Student: What surface does this nanobody cover on its target, a type II toxin-antitoxin system VapC family toxin from Sphingomonadales? Here are the sequences.

Target: MSRVFDASAVLALLNNEKGAGKAASLIAGSSLSAVKAIEVQQKLIDVGMEAVAAETMLASLGLHITPFDAQQASIAASLRPIARQHRLSLADCACIALSRALQLPALSGDQAWKQISKEAGFTFDNVRR

Starting nanobody: EVKLVESGGGLVQPGGSLRLSCAASGSILDFLTIGWYRQTPGKQRDLVADIGLFGNINYGDSVKGRFTISRDNTKNTVYLQMNSLKPEDTAVYYCYGLILGEPPYWGQGTQVTVSS

This is the structural model for those sequences.
């Protein structure tokens, strides 16, 4: 069943953290915001990967990397009161906007998303269960 | 071709220390998980320690507090520091690595013998 992956869910798989098995079972054919792909690739580069290798590693996971567009920007902008109160990054808002646009659950390890999911209008799925 | 080559095994007295090395023929950053299993004759391979791409570490219960896994990405090498060795640590130690979507890669193994 398809999800919108947060960076933390991708990283749980890549780092063999709690929830790696769940992430592995869901990742193929799921979506990742192009804005969140920045986070994943930067993390890979930080541990010493060349940029092309980081891109290749991410591409090998079978995620559909979804471009960020004006509709998603409007949804993400509408989150501003929630984002200010709960310290959501711009990239978090992009992930949530994609989740709302596709009407698919957002898979994340960030427990703070559970609290905001009703108000922000998306379904939270906990990668760590 | 992906190869994992262990070194550093040998004979040591109880209470002693050894350091195992595992050299990868390519980049160890290709592995989501890299680490060590050990096997005694007639038994299954048991997890000793592994380390994830971003540093998440798991240890087997019997080695916690005595063994330390680490890696050097620039040398494409993972290390296992084994302190306070006991006779029950006697085993063949295998380096292993996991690449997404592939069966585990295994080294040839290195013998560790803890005996007085």
């Amino acid at each position: 069943m398809s999800r919108v992956f947060d960076a933390s869910a991708v990283l749980a798989l890549l780092n063999n953290e709690k929830g790696a098995g769940k992430a592995a079972s869901l990742i193929a054919g799921s979506s990742l915001s192009a804005v969140k792909a920045i986070e994943v690739q930067q993390k890979l580069i930080d541990v010493g990967m060349e940029a092309v290798a980081a891109e290749t590693m991410l591409a090998s996971l079978g995620l559909h990397i979804t471009p960020f567009d004006a509709q998603q920007a409007s949804i993400a902008a509408s989150l501003r009161p929630i984002a200010r109160q709960h310290r959501l990054s711009l990239a978090d808002c992009a992930c949530i906007a994609l989740s709302r646009a596709l009407q698919l659950p957002a898979l994340s390890g960030d427990q703070a998303w559970k609290q905001i999911s009703k108000e922000a209008g998306f379904t939270f799925d906990n990668v760590r269960r | 071709e992906v190869k994992l080559v262990e070194s550093g095994g040998g004979l040591v007295q109880p209470g002693g220390s050894l350091r195992l090395s595992c050299a990868a023929s390519g980049s160890i950053l290709d592995f989501l998980t890299i680490g060590w299993y050990r096997q005694t004759p007639g038994k299954q391979r048991d997890l000793v320690a592994d380390i994830g791409l971003f540093g998440n570490i798991n240890y087997g219960d019997s080695v916690k507090g005595r063994f330390t896994i680490s890696r050097d990405n620039t040398k494409n090498t993972v290390y296992l520091q084994m302190n306070s060795l006991k006779p029950e640590d006697t085993a063949v130690y295998y380096c292993y690595g996991l690449i997404l979507g592939e069966p585990p890669y295994w080294g040839q193994g290195t013998q560790v013998t803890v005996s007085s």

Tutor: It covers a largely hydrophobic, helical patch that includes the target's Leu11, Leu14, Leu44 and Val47, beside polar Asn15, Asn16 and Glu17. The binder's CDR2 loop makes most of the contacts, with CDR1 and CDR3 alongside. Numbering is sequential along each chain, not an antibody scheme. All structures and binding outcomes here are computed, and none has been measured.

Student: Weaker or stronger: the binder with Gly52 to Ser and Phe54 to Asp, both in CDR2?

Tutor: Much weaker, by prediction, and no reliable complex emerges. In the parent sequence, the best design so far, Gly52 grazes target Asn15, while Phe54 lies against target Leu11, Leu14, Asn15, Lys43, Leu44 and Val47. Putting a charge into that oily patch is plausibly costly, but this variant cannot separate the substitutions.

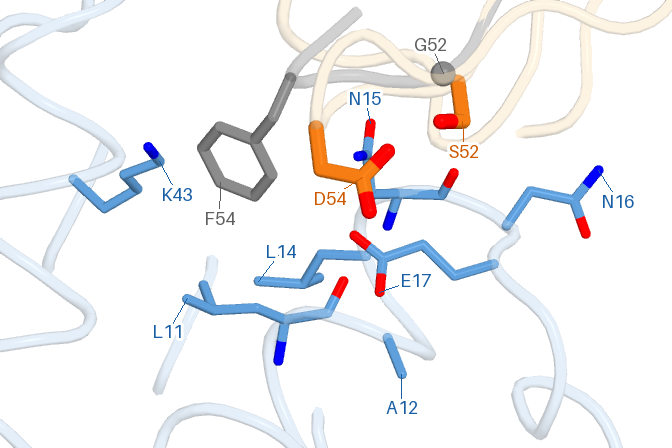
Phe54 to Asp and Gly52 to Ser, overlaid on the parent's pose near target Leu11, Leu14, Asn15 and Lys43, with old side chains gray, new ones orange and target residues blue. Dashes in these pictures mark polar contacts in a single prediction; some don't hold up in repeat predictions, and the text doesn't count them.

Student: Verdict on Gly55 to Glu in CDR2 with Gly101 to Asn in CDR3?

Tutor: Predicted to be beneficial, so both enter the parent sequence. Glu55 keeps the backbone hydrogen bond that glycine makes with target Asn15, and position 101 has no lasting contact either way. Replacing glycines can stiffen loops, but the contacts neither explain the gain nor show which substitution supplies it.

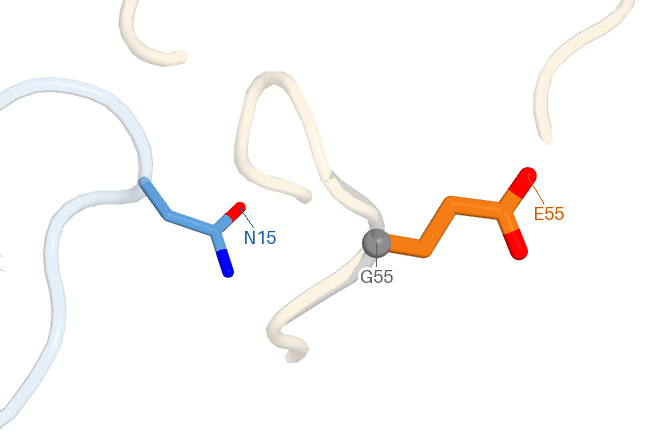
Gly55 to Glu beside target Asn15.

Student: Would Phe54 to Tyr leave the binder binding any differently from the parent sequence?

Tutor: Yes, far more weakly in the prediction, with no trustworthy pose. Tyrosine adds only a hydroxyl to the ring nestled among the target's leucines and Val47. The site may lack room for it, or a partner to hydrogen-bond with it.

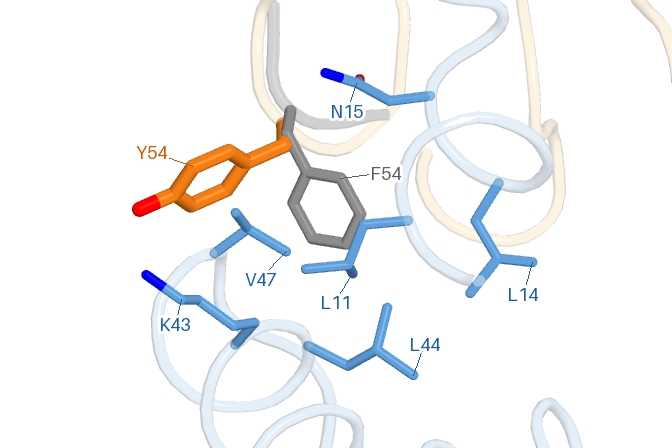
Phe54 to Tyr among target Leu11, Leu14, Asn15, Lys43, Leu44 and Val47.

Student: Is binding weaker or stronger with Thr33 to Arg in CDR1 and Asn58 to Leu in CDR2?

Tutor: Predicted to be much weaker, again without a dependable complex. Thr33 hydrogen-bonds to target Asn16, which Asn58 only brushes. A long, charged arginine might crowd that spot, though either substitution could be responsible.

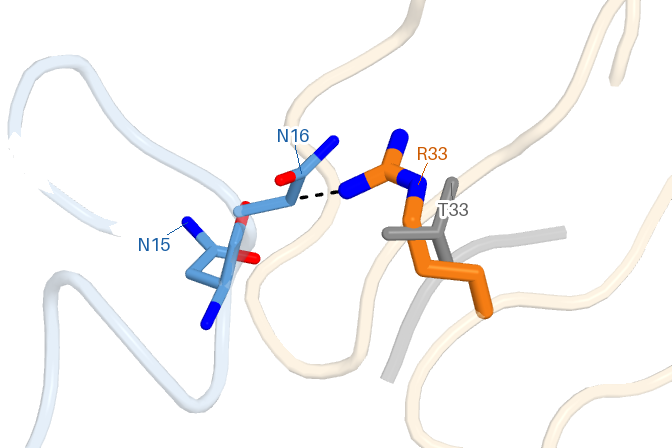
Thr33 to Arg near target Asn15 and Asn16.

Student: What is the verdict on Thr33 to Ala?

Tutor: Beneficial, as computed, and it is carried forward. The hydrogen bond to target Asn16 gives way to simple packing. Binder Leu53 gains contact with target Val47 and binder Leu100 with target Leu13, while binder Leu29 leaves target Gly48. The smaller side chain may let the loops settle better, outweighing the lost bond.

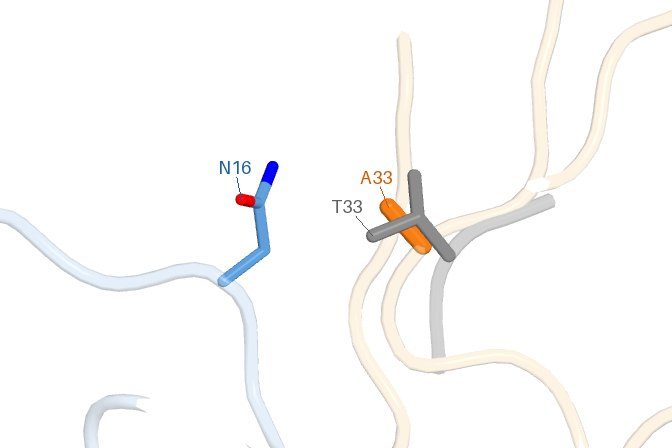
Thr33 to Ala beside target Asn16.

Student: Would Leu32 to Val, in CDR1, change the binding?

Tutor: Yes, it is predicted to strengthen it, and Val32 joins the parent sequence. Leucine touches target Leu13 and Leu14, whereas valine touches only Leu14, and binder Phe54 loses its own contact with Leu14. Those losses don't explain the gain, though a compact hydrophobic group may fit more comfortably.

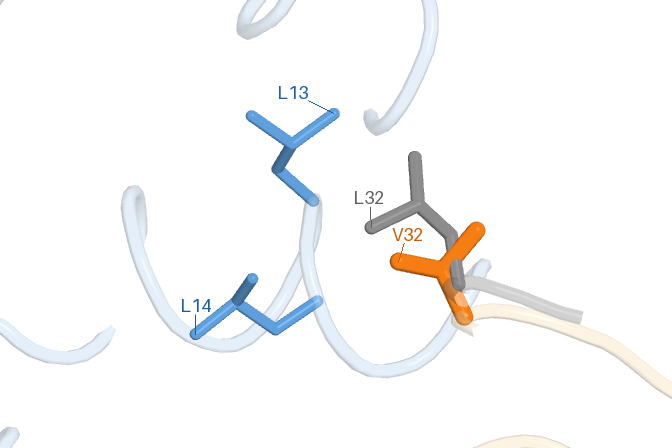
Leu32 to Val beside target Leu13 and Leu14.

Student: Weaker or stronger with Leu53 to Ile and Phe54 to Met?

Tutor: Weaker, in the prediction. Both keep their backbone bonds to target Asn15, but position 53 trades target Val47 for Met57, and Met54 misses target Leu44. Binder Asp50 gains a hydrogen bond to target Asn16. Staying hydrophobic seems insufficient, so shape probably matters, though the blame cannot be divided.

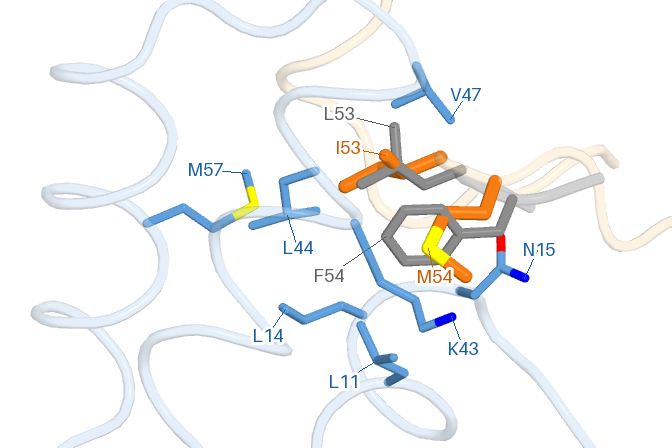
Leu53 to Ile and Phe54 to Met near target Asn15, Leu44, Val47 and Met57.

Student: Your verdict on Asp30 to Gln in CDR1 with Leu53 to Val?

Tutor: Predicted to be strongly detrimental. Position 30 only skims target Met57 as either residue. Val53 retains the backbone bond to target Asn15 but no longer reaches Val47. That makes the shortened side chain the likelier cause, without proving it.

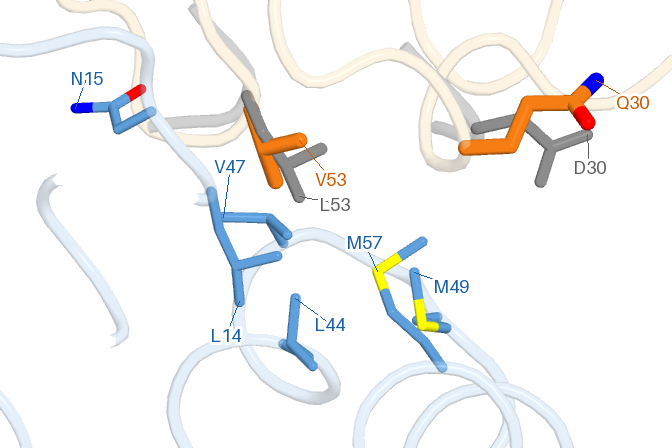
Leu53 to Val and Asp30 to Gln near target Asn15, Val47 and Met57.

Student: Would the binder bind any differently with Leu29 to Ile, in CDR1?

Tutor: Yes, more weakly, as modelled. Leu29 rests on target Val47 and Met49, while isoleucine keeps only Met49. The two are the same size, but isoleucine branches closer to the backbone, which apparently suits this edge of the patch less well.

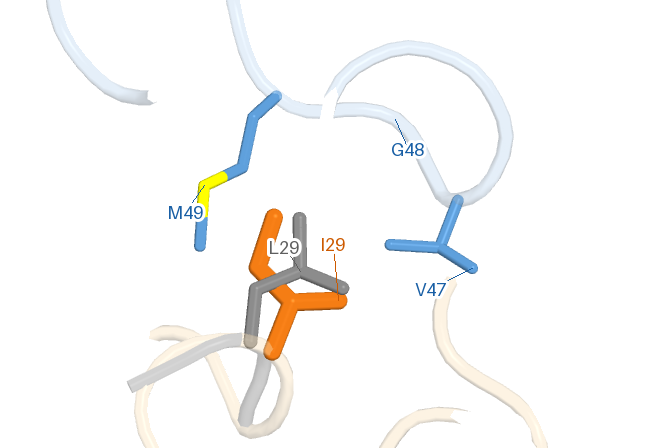
Leu29 to Ile near target Val47, Gly48 and Met49.

Student: Weaker or stronger with Gly52 to Leu?

Tutor: Far weaker, by prediction, with no credible bound arrangement. Gly52 makes only glancing contact with target Asn15, but it directly precedes the CDR2 stretch whose backbone bonds to that residue. A bulky side chain probably crowds the approach or distorts the loop.

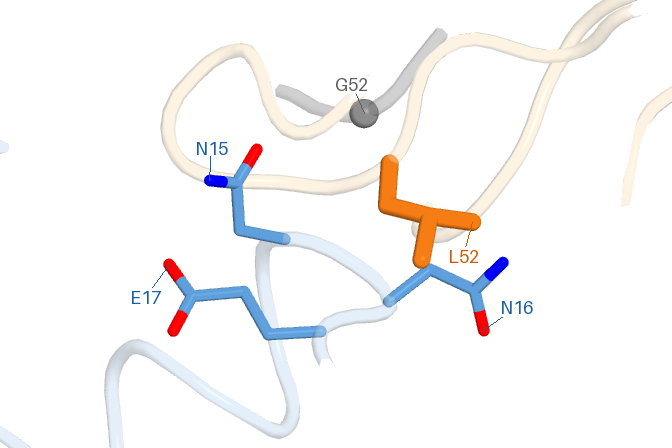
Gly52 to Leu, overlaid on the parent's pose near target Asn15, Asn16 and Glu17.

Student: And the verdict on Val32 to Pro?

Tutor: Detrimental, as computed. Proline touches target Leu14 just as valine does, so the contacts don't account for it. Its ring restricts the backbone and removes an amide hydrogen, which might disturb CDR1.

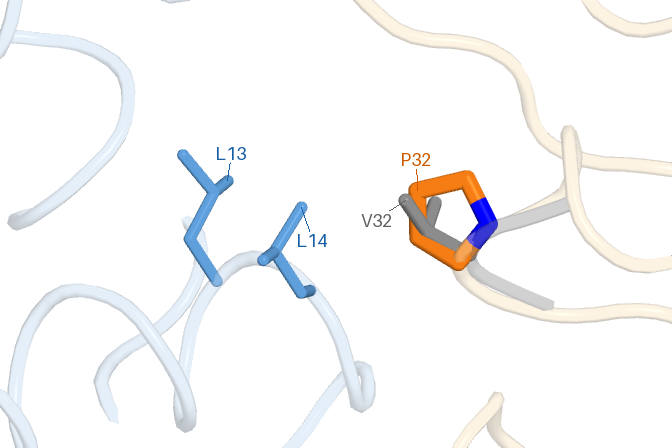
Val32 to Pro beside target Leu13 and Leu14.

Student: Would Asp50 to Asn, in CDR2, make any difference to binding?

Tutor: No, essentially none is predicted, and the parent sequence keeps Asp50. Both residues sit at the fringe of target Asn16, so the negative charge seems to matter little.

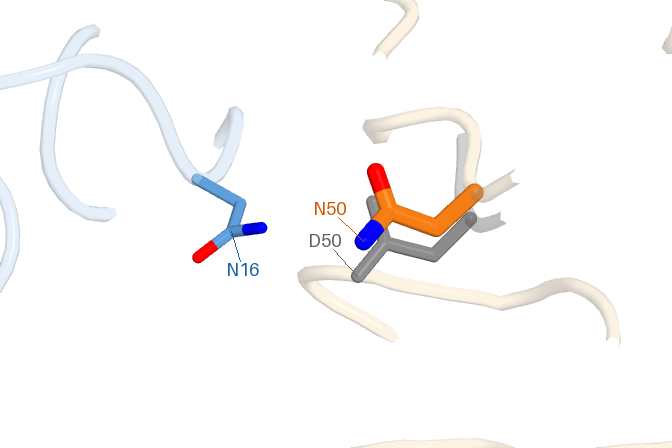
Asp50 to Asn near target Asn16.

Student: Weaker or stronger with Val32 to Phe and Phe54 to Asn?

Tutor: Predicted to be much weaker, with no convincing pose. A large ring replaces the valine against target Leu14, while a small polar amide replaces the ring in the hydrophobic patch. Crowding at one position and lost packing at the other are both plausible.

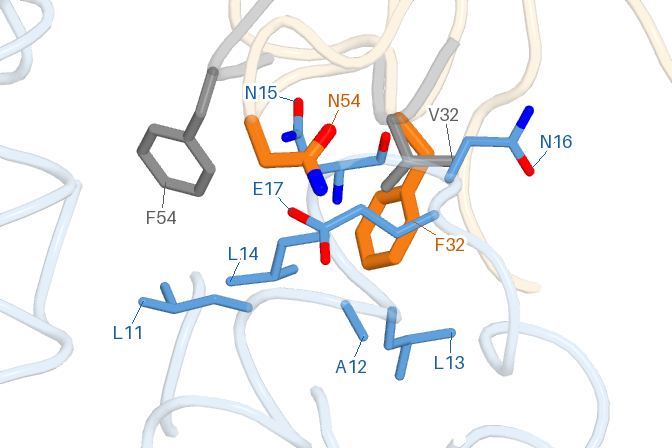
Val32 to Phe and Phe54 to Asn, overlaid on the parent's pose near target Leu11, Leu13, Leu14 and Asn15.

Student: Verdict on Asn58 to Leu by itself?

Tutor: Neutral in the prediction, so it is not adopted. The faint contact with target Asn16 disappears at no evident cost. This points to Arg33 as the problem in the earlier pairing, although the parent sequence has since changed.

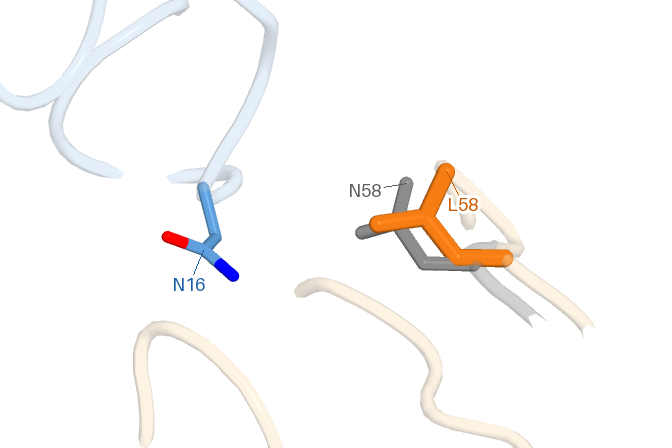
Asn58 to Leu near target Asn16.

Student: Would Leu29 to Val with Gly52 to Leu alter the binding?

Tutor: Yes, it is predicted to be far weaker, and no reliable pose is found. Valine might fall short of target Val47 and Met49, but Leu52, beside target Asn15, has this effect alone. We therefore learn little about Val29.

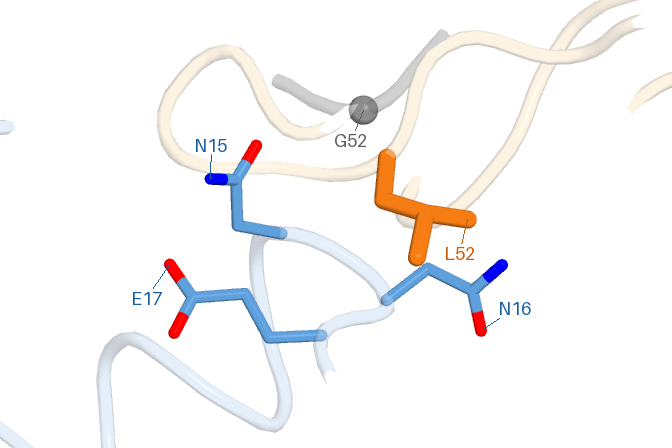
Gly52 to Leu, overlaid on the parent's pose near target Asn15, Asn16 and Glu17.

Student: Weaker or stronger with Ala33 to Val and Leu53 to Val?

Tutor: Much weaker, as modelled. Val33 still meets target Asn16, while Val53 keeps its backbone bond to target Asn15 but exchanges Val47 for Leu14. Both variants carrying Val53 lose Val47 and fare poorly, though neither isolates it. Added bulk at position 33 could also contribute.

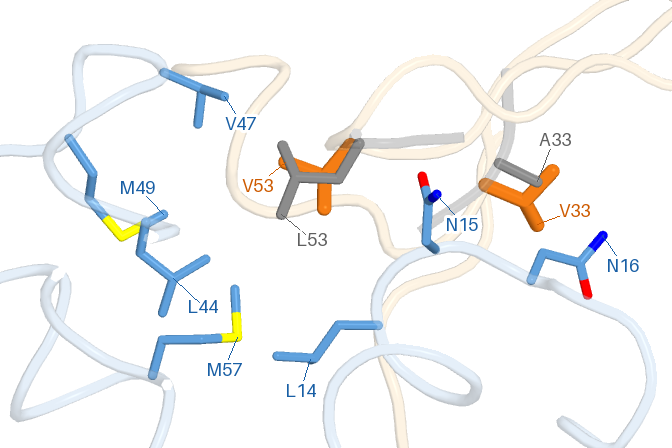
Ala33 to Val and Leu53 to Val near target Leu14, Asn15, Asn16 and Val47.

Student: What is the verdict on Phe54 to Gln?

Tutor: Strongly detrimental, by prediction. Glutamine keeps the backbone bond to target Asn15 and touches Lys43 and Val47, but loses the packing against Leu11, Asn15 and Leu44. Binder Leu53 shifts from target Val47 to Leu14 and Met57, and binder Asp50 gains a hydrogen bond to target Asn16. These apparently cannot make up for the missing nonpolar ring.

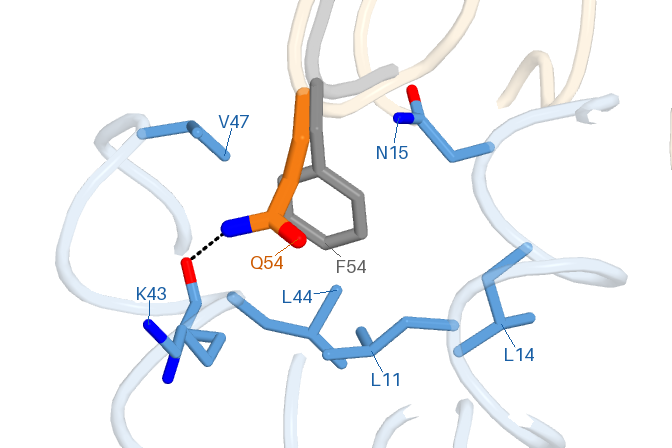
Phe54 to Gln among target Leu11, Leu14, Asn15, Lys43, Leu44 and Val47.

Student: Would Asn56 to Leu, in CDR2, leave the binder binding any differently?

Tutor: Yes, more weakly, as computed. Asn56 bonds through its backbone to target Asn15 and also hydrogen-bonds to the backbone of target Asn16. Leucine keeps only the packing against target Glu17, and binder Glu55 loses its bond to Asn15 too. Binder Leu53 and Phe54 pick up target Leu14, while Leu53 loses Val47. The asparagine's amide likely holds this polar network in place.

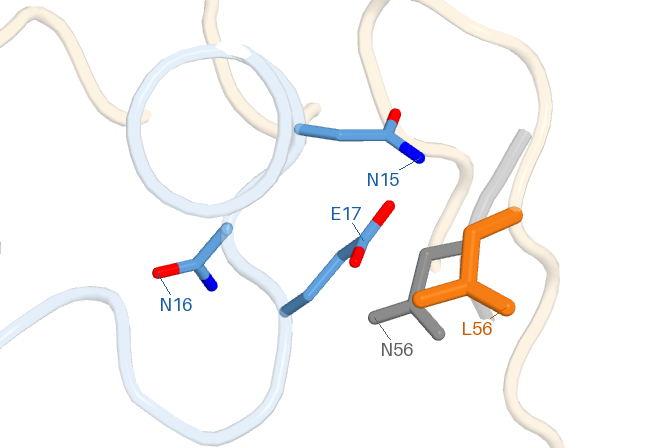
Asn56 to Leu beside target Asn15, Asn16 and Glu17.

Student: Which design comes out best overall?

Tutor: The one carrying Leu32 to Val, Thr33 to Ala, Gly55 to Glu and Gly101 to Asn. Its interface is modelled with confidence, and it is predicted to bind far better than the starting nanobody.

Final sequence: EVKLVESGGGLVQPGGSLRLSCAASGSILDFVAIGWYRQTPGKQRDLVADIGLFENINYGDSVKGRFTISRDNTKNTVYLQMNSLKPEDTAVYYCYGLILNEPPYWGQGTQVTVSS

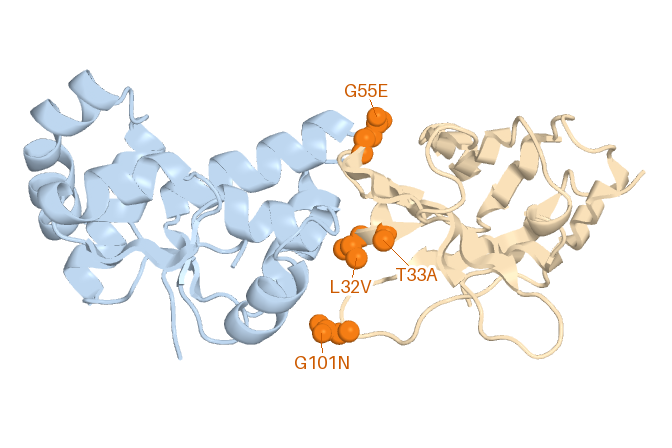
The final complex, with the target pale blue, the binder pale orange and side chains that differ from the start as orange spheres.

Student: So what does this target want from a binder?

Tutor: The predictions favor hydrophobic packing next to a hydrogen-bonded CDR2. Binder Phe54 supplies a nonpolar ring against target Leu11, Lys43, Leu44 and Val47, with leucines at binder positions 29 and 53 also reaching Val47. The backbone of binder residues 53 to 56 bonds to target Asn15, with glycine preferred at 52 and asparagine at 56.

In CDR1, the predictions favor compact Val32 against target Leu14 and small Ala33 against target Asn16. Glu55 and Asn101 are supported only as a pair, while positions 50 and 58 tolerate the substitutions tried. Binder Asn73, bonded to the backbone of target Val47, and Leu100, against target Leu13, also contribute contacts but are untested.

The predictions argue against polar groups at 54, even tyrosine's hydroxyl, and against bulk at 52, proline at 32, isoleucine at 29 and leucine at 56. Less certainly, they discourage valine or isoleucine at 53 and larger side chains at 33.